How can a small protein grip a surface that mixes flexible, positively charged arginines with exposed backbone and patches of nonpolar side chains? That is the problem posed by this site on an ASCH domain-containing protein from Hyphomicrobiales.

The target sequence: MPDECDAIISIRPNFADAILNGTKTIELRRRIPQIANGSRLWIYATRPTAAVVGVVTITDVDRAHPSEIWQRHKYEVGLDHASFKEYFHGAQEAVAISLEAAERVEPISMSKLRKIRDRFHPPQVLVRLTDSEARALQKLAKR

The starting design, a 71-residue helical minibinder: MSEAEKKLVAKFKKQVATLSDDSLANAFVNAVDHAGYGRAASHYFFALEDELKERGFDIEEVFDKYGEPIL

This is the structural model for those sequences.
């Protein structure tokens, strides 16, 4: 009984490209809601791209103090130590999301996303999709 | 829309109108990821967004100032 889901996550365009070309396999956050391994993350690349550009599968969620996360994942996170320390300044926890099976899709614009969910906005952290929304998004991705 | 739903929408509209600009903006960015969880959550989010727009805020600027920082 997996409670796997589809979700959308906002990522800056340069890091989204790194994930989709396979050079970045860890996404970092200060916090995320509970989400099961095997869940699919649709990557919304923020401005100026402003579109869903791909999808990945979560393989692991590692929650620890930022120093532990850096030690464990520094070669996979796709940023230098100074940038890591700046992002996590003052934080007691960091989340490292391990990603696999990156697949590019033809960009899905905000106007198309709003047809799936009325008044959709880019996620602040991570937004879960209903099963029907996930099916609609998958259908758009196959075009 | 049901009478109960109309009453809830009116309640939310009244409630969000009482918030300071900072409280309203924070409530809005905190509600974004939960807006799709049900009809009540959606109505609350819409009320926050509508109130911000009524006060003349640019939603993109609200996200820039109050939103969750990402890498």
């Amino acid at each position: 009984m997996p409670d796997e889901c589809d979700a959308i996550i906002s990522i800056r365009p340069n890091f989204a490209d790194a994930i989709l070309n396979g050079t970045k396999t860890i996404e970092l956050r200060r916090r995320i809601p509970q989400i099961a391994n095997g869940s699919r993350l649709w990557i919304y690349a923020t401005r100026p791209t402003a579109a869903v550009v791909g999808v990945v599968t979560i393989t692991d969620v590692d929650r620890a103090h930022p120093s532990e996360i850096w030690q464990r994942h520094k070669y996979e996170v796709g940023l230098d130590h100074a940038s890591f320390k700046e992002y996590f300044h003052g934080a007691q926890e960091a989340v490292a999301i391990s990603l696999e099976a990156a697949e590019r899709v033809e960009p899905i614009s905000m106007s198309k996303l709003r047809k799936i969910r009325d008044r959709f906005h880019p996620p602040q952290v991570l937004v879960r999709l209903t099963d029907s929304e996930a099916r609609a998004l998958q259908k758009l991705a196959k075009r | 829309m049901s009478e109960a739903e109309k009453k809830l929408v009116a309640k939310f509209k009244k409630q969000v109108a009482t918030l300071s600009d900072d409280s309203l903006a924070n409530a809005f960015v905190n509600a974004v990821d939960h807006a799709g969880y049900g009809r009540a959550a959606s109505h609350y989010f819409f009320a926050l967004e509508d109130e911000l727009k009524e006060r003349g805020f640019d939603i993109e600027e609200v996200f820039d100032k109050y939103g969750e920082p990402i890498l």

All structures and binding effects here are computed, not measured. Substitutions are always in the binder, and the target's residues are identified as such.

What does S42Q, in the binder's third helix, do? It scores below the starting design and is dropped. Neither serine nor glutamine holds a steady contact with the target, so the contacts do not explain the loss.

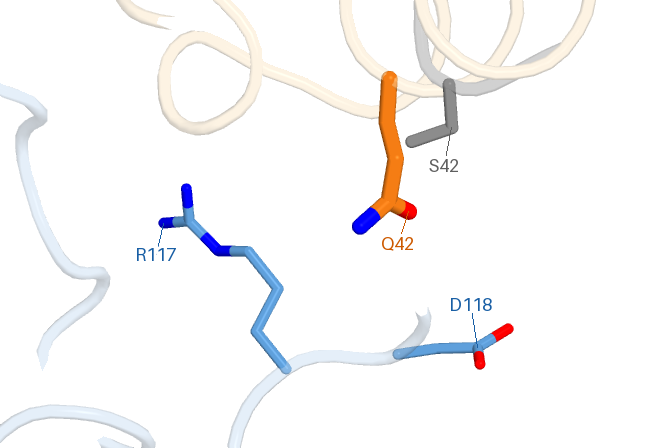
S42Q near target R117 and D118, with the old side chain gray, the new one orange and target residues blue. The close-ups each come from a single predicted structure, whose polar contacts are dashed; the text counts only contacts that most of the models share.

What if V29M, E60R, D64N and E68K are made together? Predicted binding is far weaker, and the binder cannot be placed reliably. V29 only grazes target Q124, but E60 and D64 form salt bridges with target R47, and E68 with target R31. Removing three acids and adding two positive charges probably suits these arginines poorly, though no single substitution can be blamed.

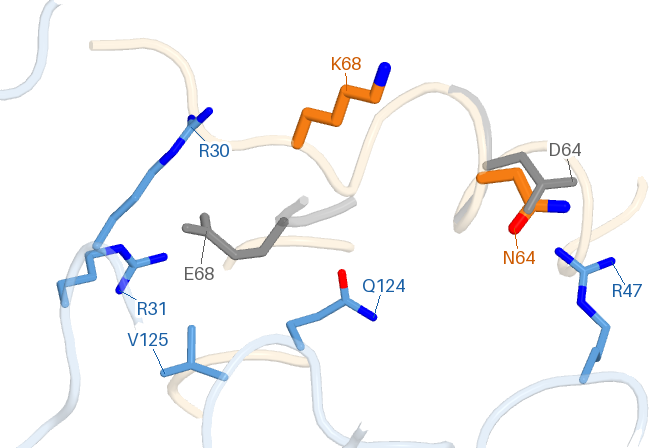
E68K and D64N, overlaid on the earlier pose, near target R31, R47 and Q124.

Does Q15M, in the first helix, change anything? It scores level with the starting design, which stays. Neither side chain has a lasting contact with the target.

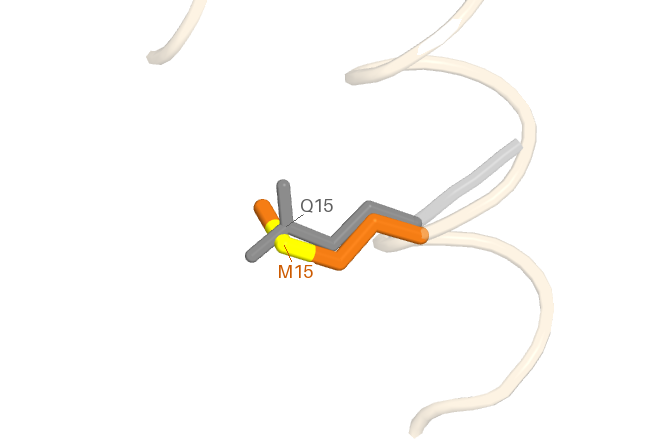
Q15M, with no target residue close enough to draw.

How does I70S, in the binder's tail, fare? It is predicted to bind more weakly. Isoleucine lies against target S10, I11 and R12, whereas serine merely brushes target R12 and R29. The small polar side chain probably buries too little surface, although contacts also shift elsewhere.

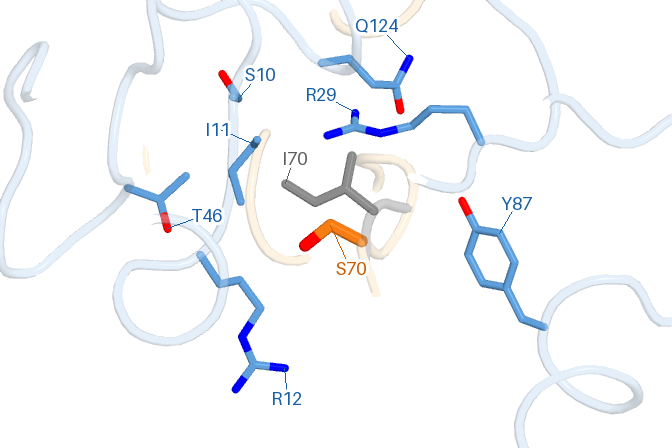
I70S near target S10, I11, R12 and R29.

What follows from F63D, in the fourth helix? It scores above the starting design and becomes the best design so far. Phenylalanine rests against target H121 and Q124, while aspartate hydrogen-bonds to both, suggesting that this polar pair prefers a polar partner. Target H121 also loses its contacts with binder E49 and gains packing from binder F28 and V32.

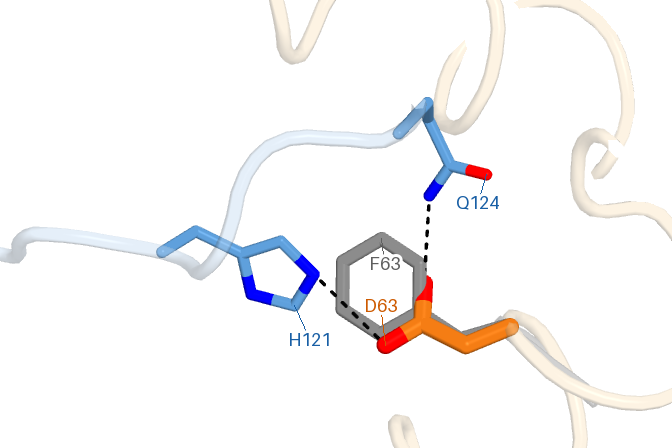
F63D beside target H121 and Q124.

With D63 in place, what does D33K do in the second helix? It scores far below the best design so far, with no dependable pose. Aspartate hydrogen-bonds to the backbone of target Q124, V125 and L126. A carboxylate can accept bonds from several backbone NH groups at once. Lysine cannot, so this substitution probably removes an anchor.

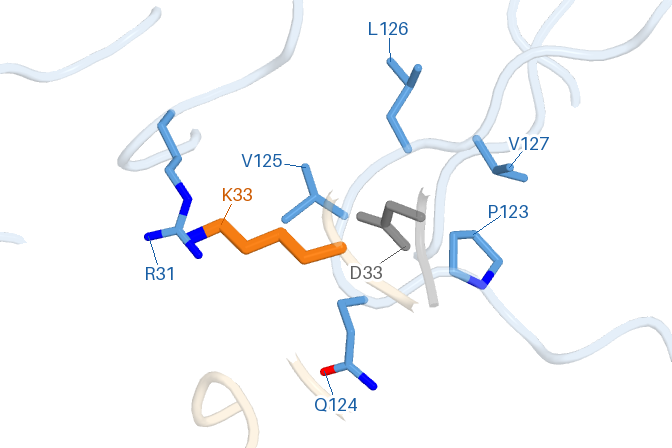
D33K, overlaid on the earlier pose, near target R31 and P123 through V127.

How do E49D, D63E, D64G and P69Y work together? The variant is predicted to bind far more weakly, and its placement is uncertain. Beforehand, E49 and D64 pair with target R119 and R47 respectively, D63 bonds to target H121 and Q124, and P69 contacts target R30 and Y87. Altered reach, a lost charge or a looser tail could each contribute, and this trial cannot separate them.

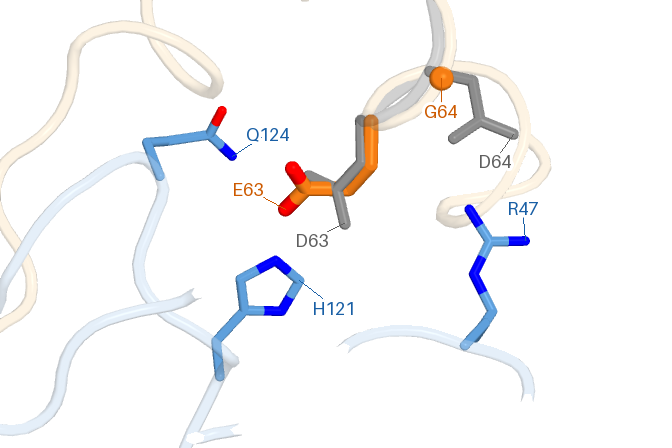
D63E and D64G, overlaid on the earlier pose, near target R47, H121 and Q124.

What about G38S, in the loop between the second and third helices? Predicted binding tightens, and S38 is carried forward. Neither residue steadily touches the target, so the contacts offer no explanation. Serine might restrict a flexible loop, but that is conjecture.

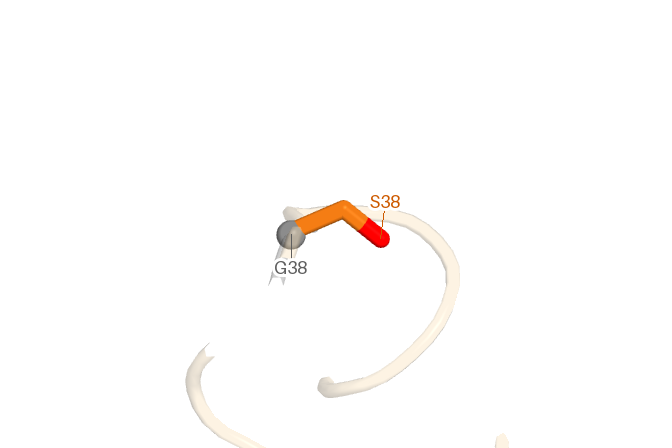
G38S, with no target residue within drawing range.

How does S42Q behave in this new background? It scores about the same as the best design so far and is not kept. Glutamine now grazes target D118, which binder F46 also comes to lie against, without evident benefit. Compared with the first trial, this suggests that a substitution's effect can depend on the surrounding sequence.

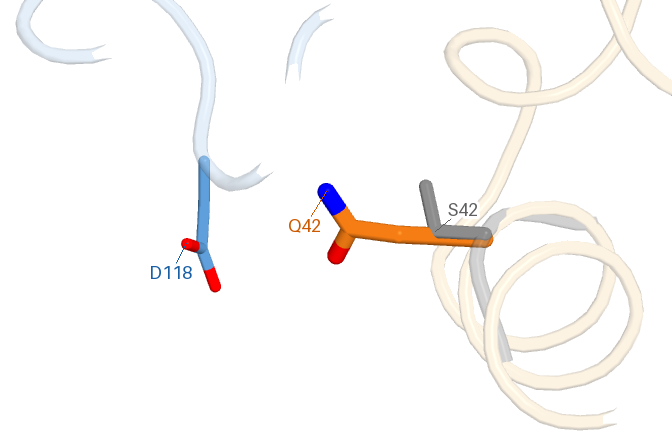
S42Q beside target D118.

Does K65L, in the fourth helix, matter? Predicted binding is essentially unchanged, and lysine stays. Neither side chain engages the target consistently.

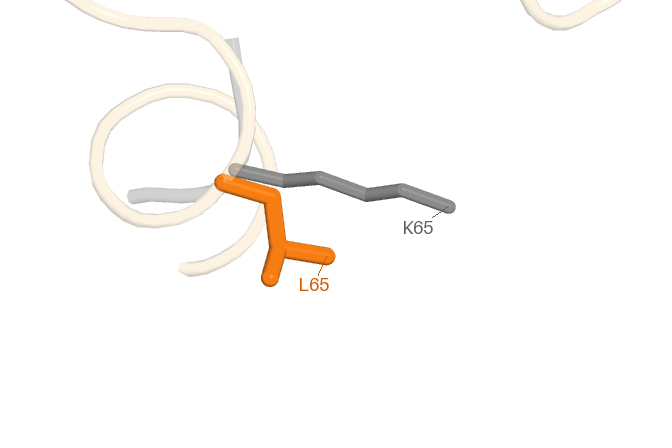
K65L, with no target residue near enough to show.

What happens when Y37E, S42Q, K65L and L71Y are combined? The variant scores above the best design so far, and all four are carried forward. At the tail's end, Y71 keeps leucine's packing against target F15, L28, L79 and Y87, and adds hydrogen bonds to target K24, E27 and the L28 backbone. Meanwhile, E37 gives up tyrosine's contacts with target R128, and binder I70 leaves target S10 and I11.

Since S42Q and K65L are each neutral on this background, tyrosine's combination of ring and hydroxyl at 71 is a plausible source of the gain. No variant separates it from Y37E or from a joint effect, however.

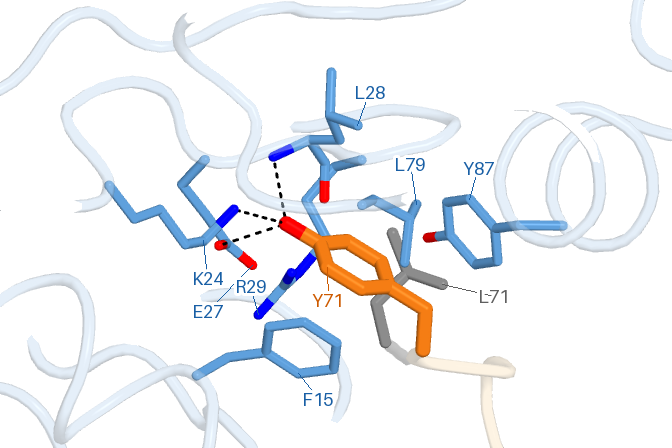
L71Y among target F15, K24, E27, L28, L79 and Y87.

What does P69F do in the tail? It scores far below the best design so far. Proline lies against target R30, and its backbone hydrogen-bonds to target Y87. Phenylalanine instead meets target S10 and T46, while binder I70 loses its packing on target R12 and binder Y71 loses target K24. Proline's rigid ring probably helps position its neighbors.

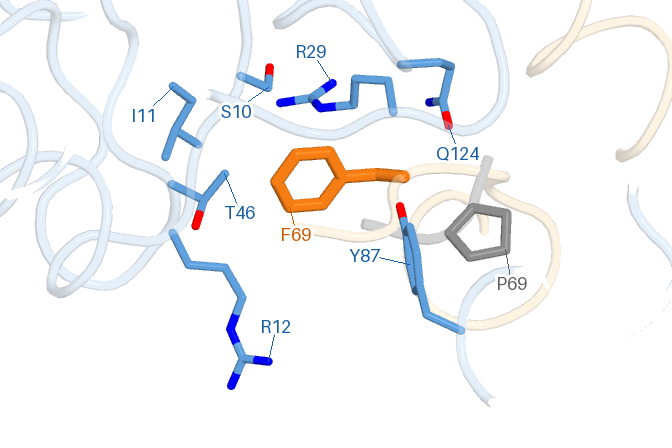
P69F near target S10, R12, T46 and Y87.

How does the third helix take F46K? The variant is predicted to bind more weakly. Phenylalanine covers target D118 and R119. Lysine still lies along that arginine but brings a positive charge close to it, so repulsion and the loss of the ring's broad face are likely costs.

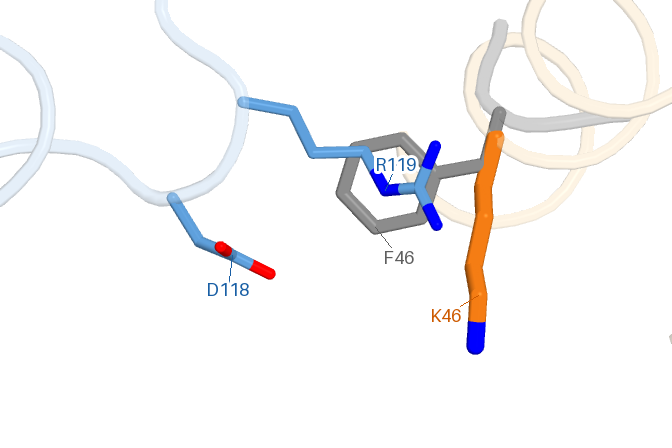
F46K beside target D118 and R119.

What is the effect of G67S, near the start of the tail? Predicted binding is far weaker. Glycine scarcely reaches target Q124, and serine hydrogen-bonds to it. However, binder E68 loses its own backbone bond to that residue and its packing against target Q124 and V125. Glycine may allow a backbone shape that is worth more than the new bond.

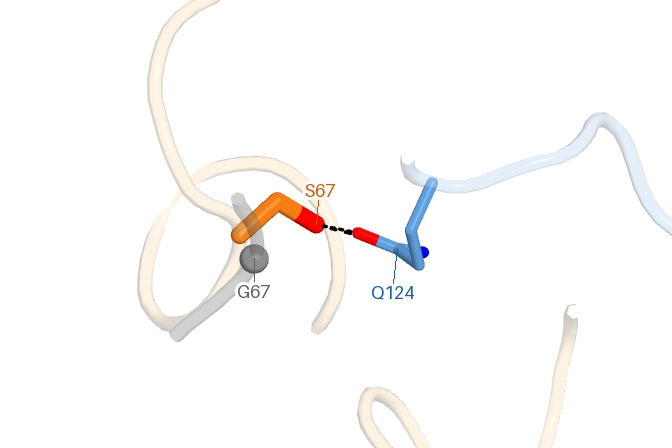
G67S beside target Q124.

What comes of D33K, D64N, P69I and Y71E together? They score far below the best design so far, and no trustworthy pose emerges. The original residues supply the bonds to the target's Q124–L126 backbone, a salt bridge to target R47 and much of the tail's packing. D33K alone is very costly in an earlier design and may suffice here, but the others' shares are unknown.

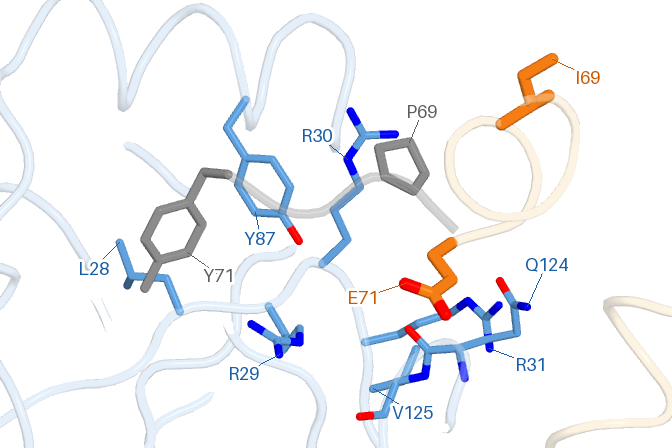
Y71E and P69I, overlaid on the earlier pose, near target L28, R30 and Y87.

How does F28I, in the second helix, compare? It is predicted to bind far more weakly. Phenylalanine presses against target H121, whereas isoleucine makes no stable contact. Binder I59 picks up contact with that histidine but apparently cannot compensate. The ring's reach and flat shape seem to matter beyond being nonpolar.

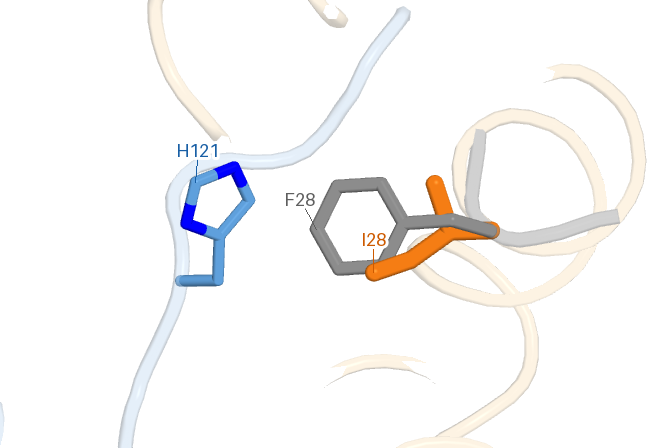
F28I beside target H121.

Where do V32H, G36R, F46Q and Y71M leave the design? It scores far below the best design so far and has no reliable pose. Originally, V32 fits against target H121, P123 and Q124, G36 skims target R117, F46 covers target D118 and R119, and Y71 both packs and hydrogen-bonds. Crowding at 32, repulsion at 36 and the loss of two rings are all possible causes, none tested alone.

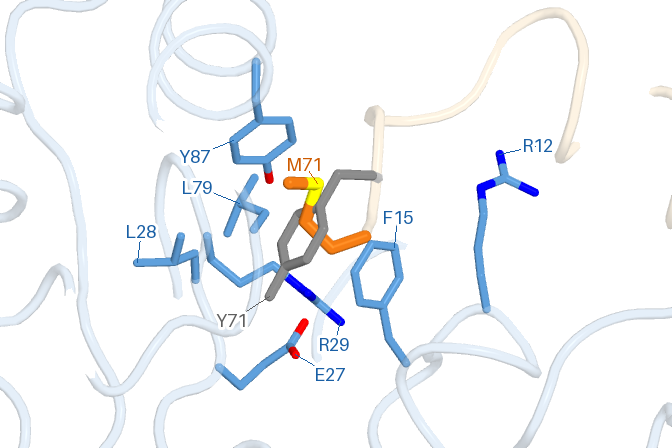
Y71M among target F15, E27, L28, L79 and Y87.

What does I70Y do in the tail? It scores on a par with the best design so far, so isoleucine stays. Isoleucine contacts target R12 through packing and a backbone hydrogen bond. Tyrosine rests against target S10, R12 and T46 and bonds to the backbone of target P123, while binder P69 loses its bond to target Y87. Gains and losses appear to cancel, and together with I70S this suggests that the position needs bulk.

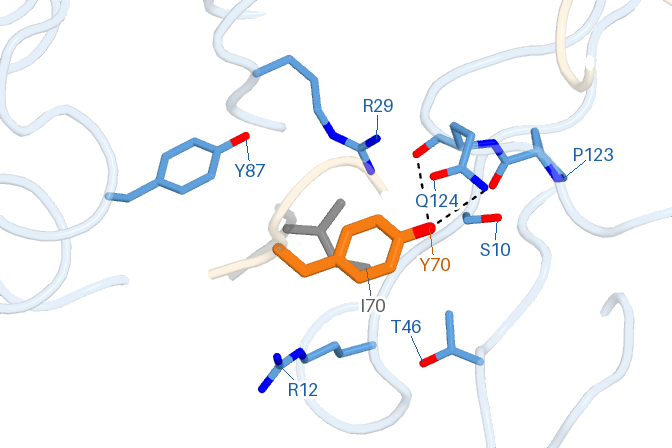
I70Y near target S10, R12, T46 and P123.

What does E60R, in the fourth helix, do on its own? Predicted binding hardly changes, and glutamate stays. The salt bridge with target R47 gives way to two like charges close together, yet packing against that residue persists. This bridge probably contributes little, perhaps because water screens the charges, so E60R alone is unlikely to explain the second trial.

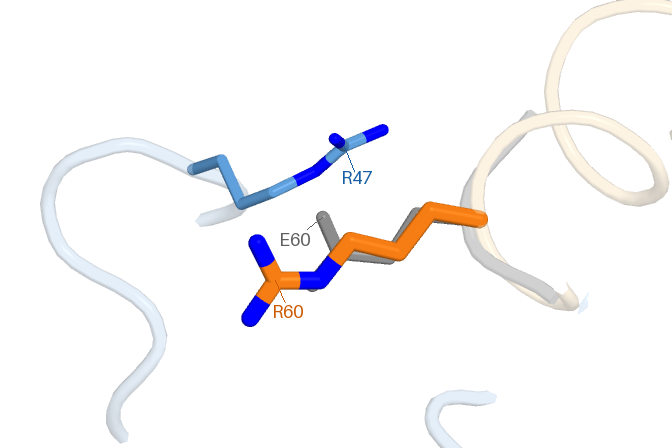
E60R beside target R47.

The overall best design carries Y37E, G38S, S42Q, F63D, K65L and L71Y. It scores far above the starting design, and its interface is predicted with confidence.

Its sequence: MSEAEKKLVAKFKKQVATLSDDSLANAFVNAVDHAGESRAAQHYFFALEDELKERGFDIEEVDDLYGEPIY

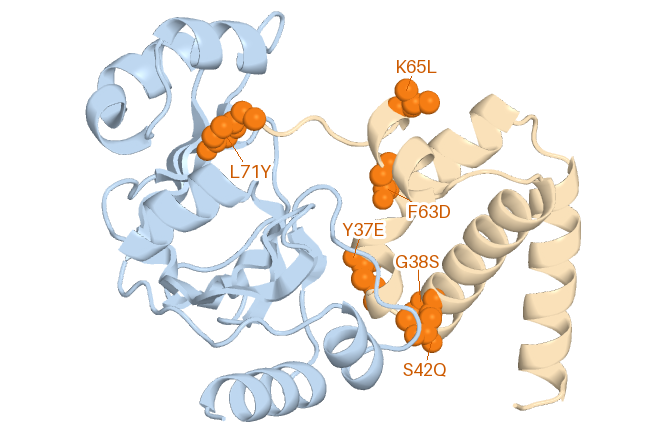
The final complex, with the target pale blue, the binder pale orange and side chains that differ from the start as orange spheres.

What, then, does this target want from a binder? The predictions favor a close fit around the target's H121–L126 stretch: aspartate at binder position 33 to bond to the backbone, aspartate at 63 for target H121 and Q124, and an aromatic ring at 28, with binder V29, V32 and F45 packing alongside. Against target R119, they prefer phenylalanine to lysine at 46. Binder acids at 49, 50, 64 and 68 pair with target arginines, though none is tested alone, while the charge at 60 appears dispensable.

In the tail, the predictions favor glycine at 67, proline at 69 and a bulky side chain at 70. Tyrosine at 71 matches a pocket of mixed polarity, although its support comes from a combined trial. Serine at 38 is preferred to glycine for reasons the contacts do not reveal. The predictions argue against lysine at 33 or 46, isoleucine at 28, a small polar residue at 70, removing several interface acids at once, and substitutions that gain a contact at the expense of the tail's shape.